Researcher: The target is a DUF4128 domain protein from Halomonas.

Target sequence: MTYQALVAALIKHALAWGGPEPMEIPNVPAQQHTDNWLRVNVVPGDTITAEVGGKPCPRMTGLVMIQIFTKLEEGWGAAYDIATRIGEHMAYQSIGDIDTLAYTPQDFGEMNGWYQVNVSIPYRC

Starting minibinder sequence: SSREYRRMLRPMLEFMVLLKEYSKENGLLSFSTFVKVMKFNFDNYPVSDELLEEAYELYKRLQ

In silico complex, binder last:
Amino acid sequence: MTYQALVAALIKHALAWGGPEPMEIPNVPAQQHTDNWLRVNVVPGDTITAEVGGKPCPRMTGLVMIQIFTKLEEGWGAAYDIATRIGEHMAYQSIGDIDTLAYTPQDFGEMNGWYQVNVSIPYRC
Amino acid sequence: SSREYRRMLRPMLEFMVLLKEYSKENGLLSFSTFVKVMKFNFDNYPVSDELLEEAYELYKRLQ
Repeated sequence: MTYQALVAALIKHALAWGGPEPMEIPNVPAQQHTDNWLRVNVVPGDTITAEVGGKPCPRMTGLVMIQIFTKLEEGWGAAYDIATRIGEHMAYQSIGDIDTLAYTPQDFGEMNGWYQVNVSIPYRC
Repeated sequence: SSREYRRMLRPMLEFMVLLKEYSKENGLLSFSTFVKVMKFNFDNYPVSDELLEEAYELYKRLQ
């Protein structure tokens, strides 16, 4: 599996989460938001080239990182609800040759006019 | 700076604990990858390279 294909597959899976909130992807111009929204990034980790007969791809590792932004009047409750839904959608999945692991939320509180929670999901291929 | 360090220490430590999930299965991040991960997670907090060098040493100890 190529690096580009890996990133595309993870982003495609994230976009399919089924929630009503819009999700921004890295290569699209930023939009102005007036309601709750998300942003997804894939941060590649270290790649170990260990191709052995019978193994179809190198061991690629990294993190899917999802930022959740909710309106301040809705507070942490809306952000944590979204974090649970996207986290459960992303965690412990088999996406082709990619395996995802547990999701972990981090609460940033009020940031730049939004309530922000980040969700990180490790993966390996 | 001392103020940057105090302000960022708690959220960085919290995130380094979360990175244990990655480390259990994937091992330690290299410094260059750690910098990328930290900058993405903290993109709304401008973190200096000096702070990230110190953070990496702590990250390695915490895993």

Modeller: All structures and binding changes here are computed predictions, not measurements.

Researcher: In the first trial, could the binder mutations Phe15Gln/Asn26Asp/Leu28Arg boost its affinity for the target?

Modeller: No, they likely reduce binding sharply. In the starting design, Phe15 and Asn26 of the first helix rest against the target's Met65 and Thr61, while Leu28 grazes its Asp46. The variant has no reliable bound position, perhaps because polar glutamine suits methionine less well than an aromatic ring does. The starting design remains the incumbent, our best so far.

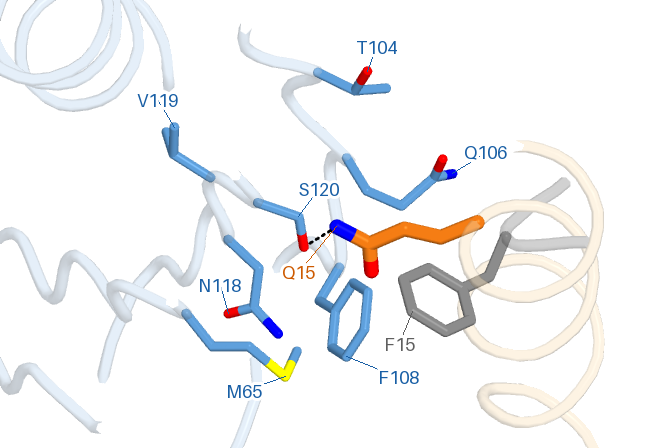
Phe15Gln near target Met65 and Gln106, with the old side chain gray, the new one orange and target residues blue. Throughout, dashed lines are the polar contacts of just the one model drawn; the discussion ignores those that don't recur across predictions.

Researcher: Would the binder bind better or worse after Leu18His/Thr33Ser/Asn44Gly?

Modeller: Worse, by the prediction, so the incumbent stays. Histidine keeps leucine's contact with target Thr104. Serine still hydrogen-bonds to target Asp46 but loses threonine's packing against Gly45, and glycine gives up the bond to target Gln116. Binder Asp43 also loses its bond to target Gln67. These losses may outweigh the new contacts elsewhere.

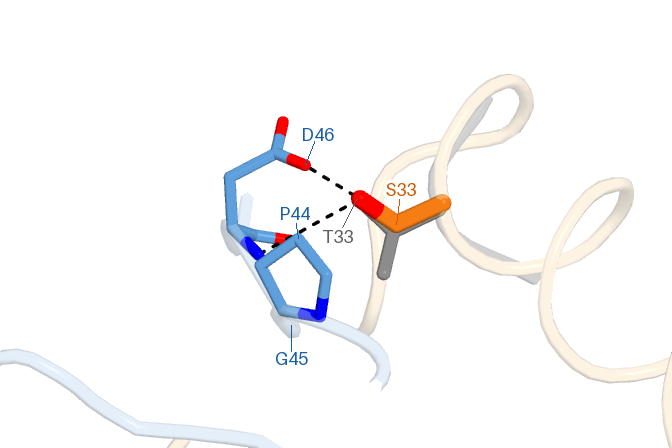
Thr33Ser beside target Pro44, Gly45 and Asp46.

Researcher: Does Phe15Tyr/Leu19Trp/Asp43Ser make this a better binder?

Modeller: No, a far worse one is predicted, and it is dropped. It adds a hydroxyl near target Met65, puts a bulky ring where leucine only brushes target Leu63, and removes the charge that pairs with target Arg39. Any of these could matter, but the variant's placement is too uncertain to tell.

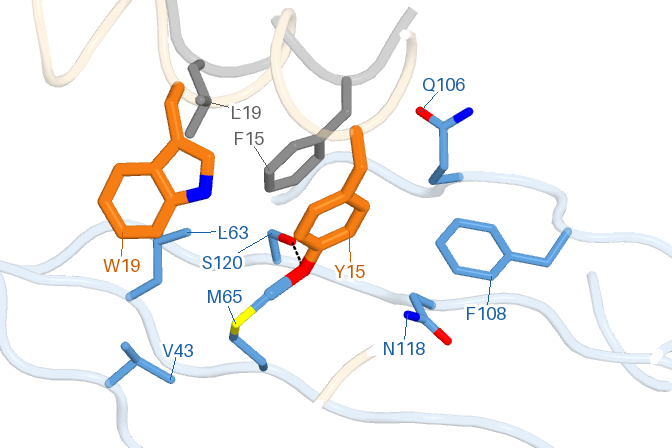
Phe15Tyr/Leu19Trp with target Val43, Leu63 and Met65.

Researcher: Does Phe15Tyr/Ser30Lys/Asn41Ser disrupt association with the target?

Modeller: Yes, severely in the model, which finds no convincing complex. The incumbent stays, with its Ser30 hydrogen-bonded to target Asp46 and its Asn41, on the second helix, bonded to target Gln106 and Asn118. Serine may be too short to replace that asparagine, though the mutation is not isolated.

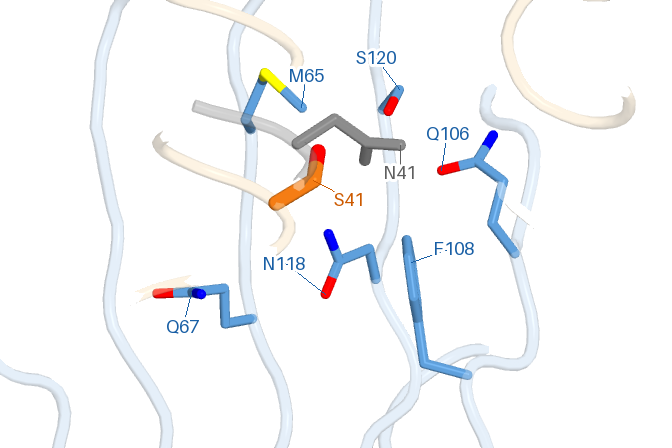
Asn41Ser among target Met65, Gln106 and Asn118.

Researcher: Could Leu19Met/Phe40Arg/Asn44Tyr strengthen binding?

Modeller: No, it likely weakens it greatly, and nothing carries forward. Binder Phe40 lies against the target's Asn41 and Val43, a strand surface that may suit a hydrophobic ring better than charged arginine. Tyrosine also replaces the amide bonded to target Gln116. The new contacts cannot be read with confidence.

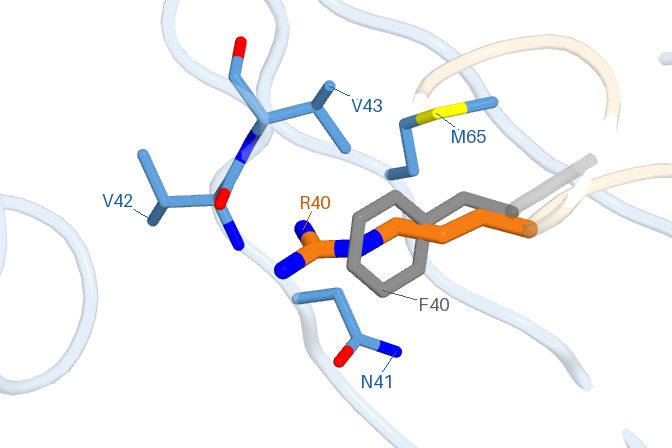
Phe40Arg near target Asn41, Val43 and Met65, with the variant laid onto the incumbent's pose.

Researcher: Would binding be better or worse after Glu25Tyr/Lys36Gln?

Modeller: Much worse, as modelled, with no dependable binding mode, so the incumbent holds. Binder Glu25 touches target Leu101 and forms a salt bridge with Arg124, which neutral tyrosine cannot reproduce. Binder Lys36 only skims target Val43, so the lost charge pair is the more obvious suspect.

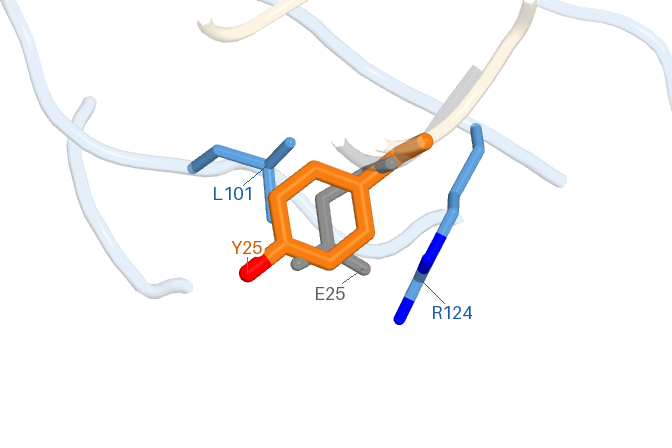
Glu25Tyr beside target Leu101 and Arg124.

Researcher: Does Ser30Arg/Asn44His improve the binder?

Modeller: No, it is expected to bind far worse and is set aside. Both original loop residues make hydrogen bonds, serine to target Asp46 and asparagine to target Gln116. Arginine could in principle pair with the aspartate, but no credible complex emerges. The larger side chains may not fit the same geometry.

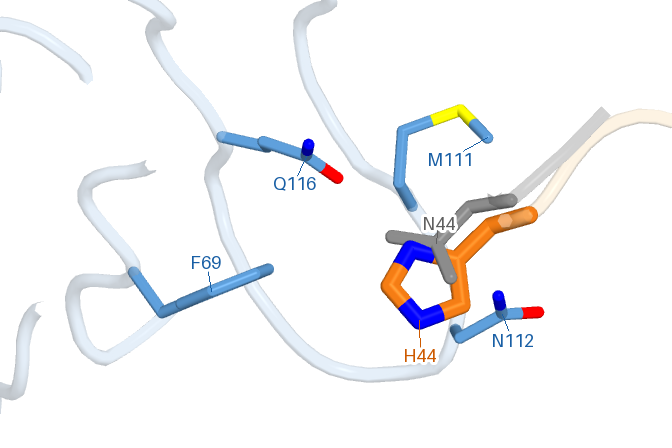
Asn44His with target Phe69, Met111, Asn112 and Gln116.

Researcher: Does Glu21Val/Thr33Lys disrupt association?

Modeller: Yes, a large disruption is predicted, so neither mutation is kept. Binder Glu21 rests on target Ala102, while Thr33 sits against target Gly45 and bonds to Asp46. A long lysine may be hard to fit so close to that strand, though there is no trustworthy structure to confirm it.

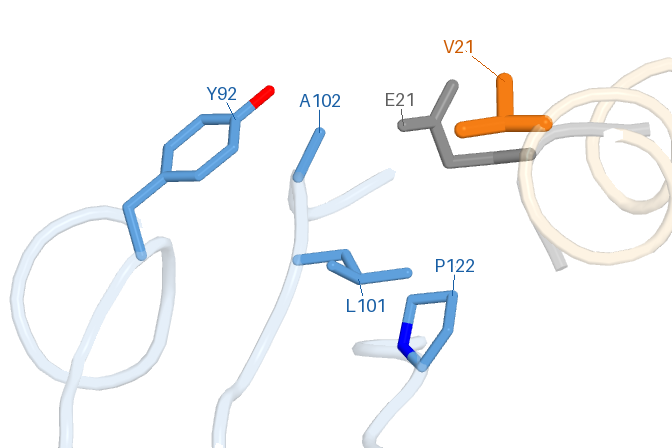
Glu21Val near target Leu101 and Ala102, with the variant overlaid on the incumbent's pose.

Researcher: Could Leu28Asn/Leu29Val boost affinity?

Modeller: No, predicted binding falls steeply, and the incumbent is unchanged. These loop leucines make only glancing contact with target Asp46, so their contacts don't explain why the variant cannot be placed reliably.

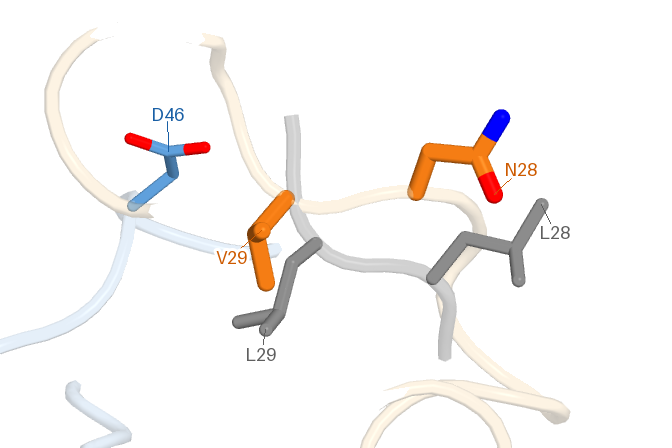
Leu28Asn/Leu29Val beside target Asp46.

Researcher: Would the binder do better or worse with Phe42Thr/Asn44Glu/Tyr45Trp?

Modeller: Far worse, according to the prediction, and it is discarded. In the incumbent's loop, Phe42 and Tyr45 cover target Phe108, and the tyrosine also reaches Met111. Threonine offers that hydrophobic patch less surface, and tryptophan needs more room. Either might hurt, but the variant's position is unresolved.

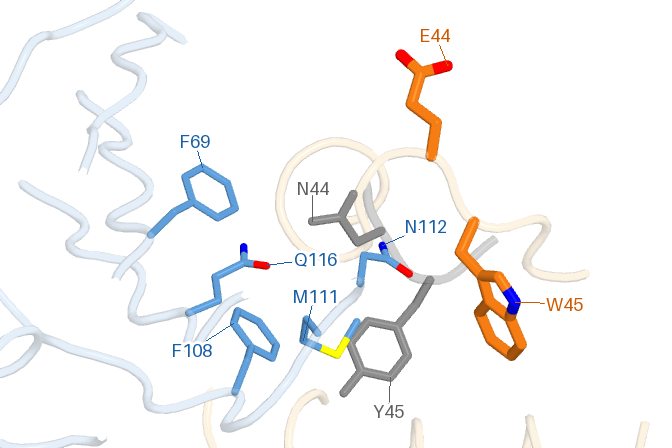
Asn44Glu/Tyr45Trp near target Phe108, Met111 and Gln116, with the variant laid onto the incumbent's pose.

Researcher: Does Pro11Leu/Asn26Val make this a better binder?

Modeller: Yes, a far better one in the model, and it becomes the incumbent. Leu11 keeps the backbone hydrogen bond to target Gln106 and adds packing against Phe108. Val26 maintains contact with target Thr61, although binder Tyr22 no longer packs there. Binder Arg7 now bonds to the backbone of target Phe108 and Glu110, and binder Glu14 to target Gln106. Replacing proline may help the first helix settle against this strand, but the mutations share the credit.

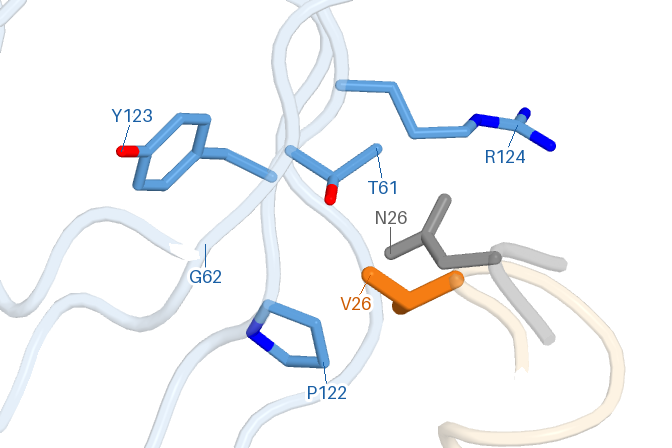
Asn26Val with target Thr61, Pro122 and Arg124.

Researcher: Does Tyr22His/Asp43Ser/Ser48Thr disrupt this new incumbent's association?

Modeller: Yes, computed binding is much weaker, so the incumbent stands. Histidine retains tyrosine's packing against target Leu63 and Pro122 and still bonds to Ser120. Binder position 48 has no lasting contact either way. Ser43 hydrogen-bonds to target Arg39 and Gln67 but lacks aspartate's salt bridge, and binder Asn41 loses its hold on target Met65 and Gln106. Those losses plausibly explain the drop.

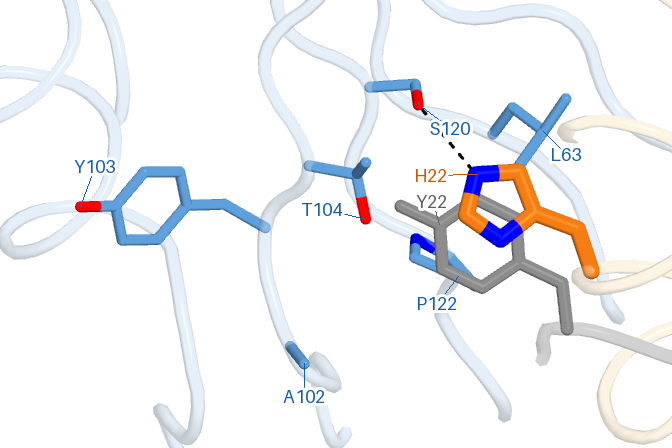
Tyr22His among target Leu63, Ser120 and Pro122.

Researcher: Could Leu18Ile/Tyr22His/Leu28Glu boost affinity?

Modeller: Yes, it is predicted to, and all three mutations enter the incumbent. Ile18 stays on target Thr104, His22 again keeps the contacts with target Leu63, Pro122 and Ser120, and Glu28 loses leucine's faint touch on target Asp46. Binder Val26 gains target Pro122, while some packing elsewhere disappears, so the contacts don't clearly explain the gain. Histidine's presence here suggests it was not the main problem in the previous trial.

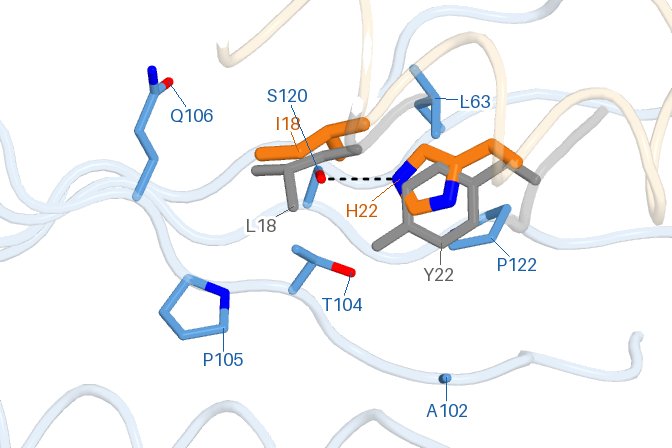
Leu18Ile/Tyr22His with target Leu63, Thr104, Ser120 and Pro122.

Researcher: Would binding be better or worse after Arg7Leu/Glu28Arg/Asn44Asp?

Modeller: Much worse, the model suggests, so none is adopted. Leucine cannot make arginine's hydrogen bonds to the backbone of target Phe108 and Glu110, and merely grazes Met111. Binder positions 28 and 44 contribute little contact before or after, which points toward the lost arginine, though their altered charges could also matter.

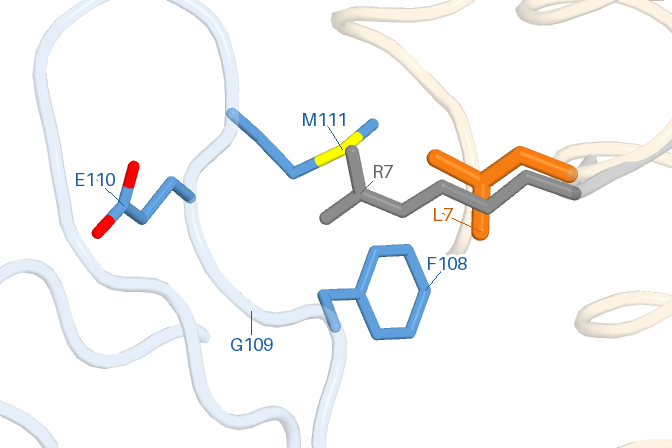
Arg7Leu beside target Phe108, Glu110 and Met111.

Researcher: Does Leu11Phe/Leu29Ile make a better binder?

Modeller: No, a worse one is predicted, and the incumbent stays. Phenylalanine keeps leucine's contacts with target Gln106 and Phe108, and neither side chain at binder position 29 steadily engages the target. The contacts leave this result unexplained.

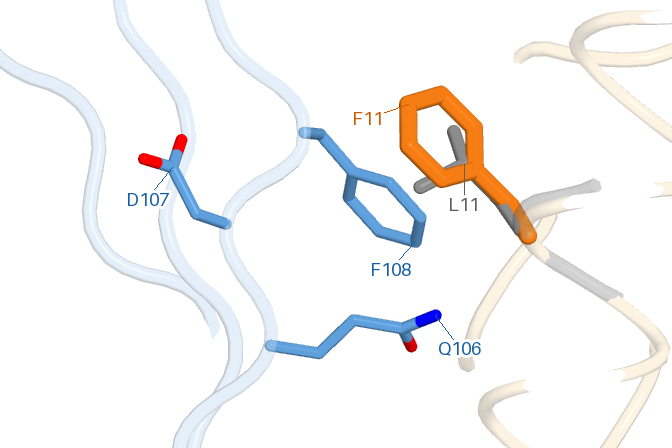
Leu11Phe with target Gln106, Asp107 and Phe108.

Researcher: Does Arg7Lys/Met8Glu/Asp43Pro disrupt association?

Modeller: Yes, predicted association weakens, so these mutations are dropped. Lysine preserves arginine's bonds to the target backbone and adds contact with target Met111, which Glu8 now brushes. Proline, however, forfeits the salt bridge to target Arg39 and the bond to Gln67. As in the earlier Asp43Ser variant with readable contacts, binder Asn41 loses target Met65 and Gln106, suggesting that the aspartate helps position its neighbour.

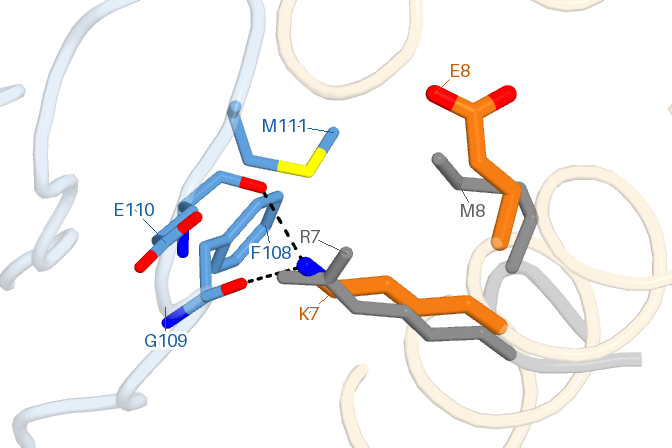
Arg7Lys/Met8Glu near target Phe108, Glu110 and Met111.

Researcher: Which design is best overall?

Modeller: The one carrying Pro11Leu/Leu18Ile/Tyr22His/Asn26Val/Leu28Glu. It is predicted to bind far better than the start, with a confidently modelled interface.

Final sequence: SSREYRRMLRLMLEFMVILKEHSKEVGELSFSTFVKVMKFNFDNYPVSDELLEEAYELYKRLQ

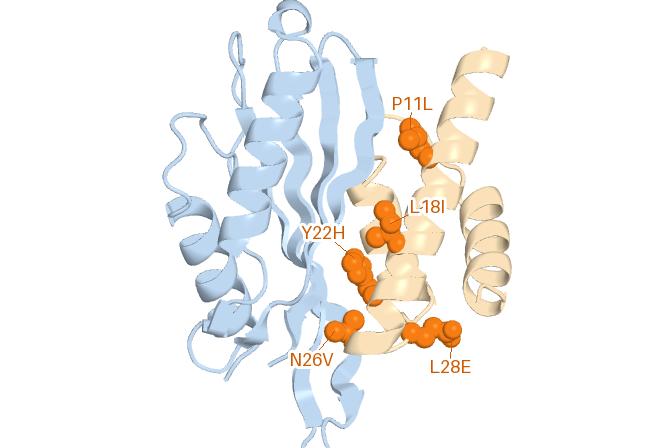
The final complex, with the target pale blue, the binder pale orange and side chains that differ from the start as orange spheres.

Researcher: What does this target want from a binder?

Modeller: The predictions favor hydrophobic coverage of its strands, secured by well-placed polar groups. On the binder's first helix, that means leucine at 11 against target Phe108, phenylalanine at 15 against Met65, and aliphatic side chains at 18 and 26 against Thr104 and Thr61. Position 22 suits a ring that can cover target Leu63 and Pro122 while bonding to Ser120, and Glu25 rests on target Leu101. From the second helix and the loop after it, Val37 and Phe40 surround target Met65, and Phe42 meets target Phe108.

The favored polar groups are a long, basic hydrogen-bond donor at binder position 7 for the backbone of target Phe108 and Glu110, asparagine at 41 for target Gln106 and Asn118, and aspartate at 43 for target Arg39 and Gln67.

The predictions argue against removing those polar anchors, making the interface phenylalanines more polar, or putting long, positive side chains at binder positions 30 and 33. Every trial combines mutations, so these preferences for individual positions remain inferences.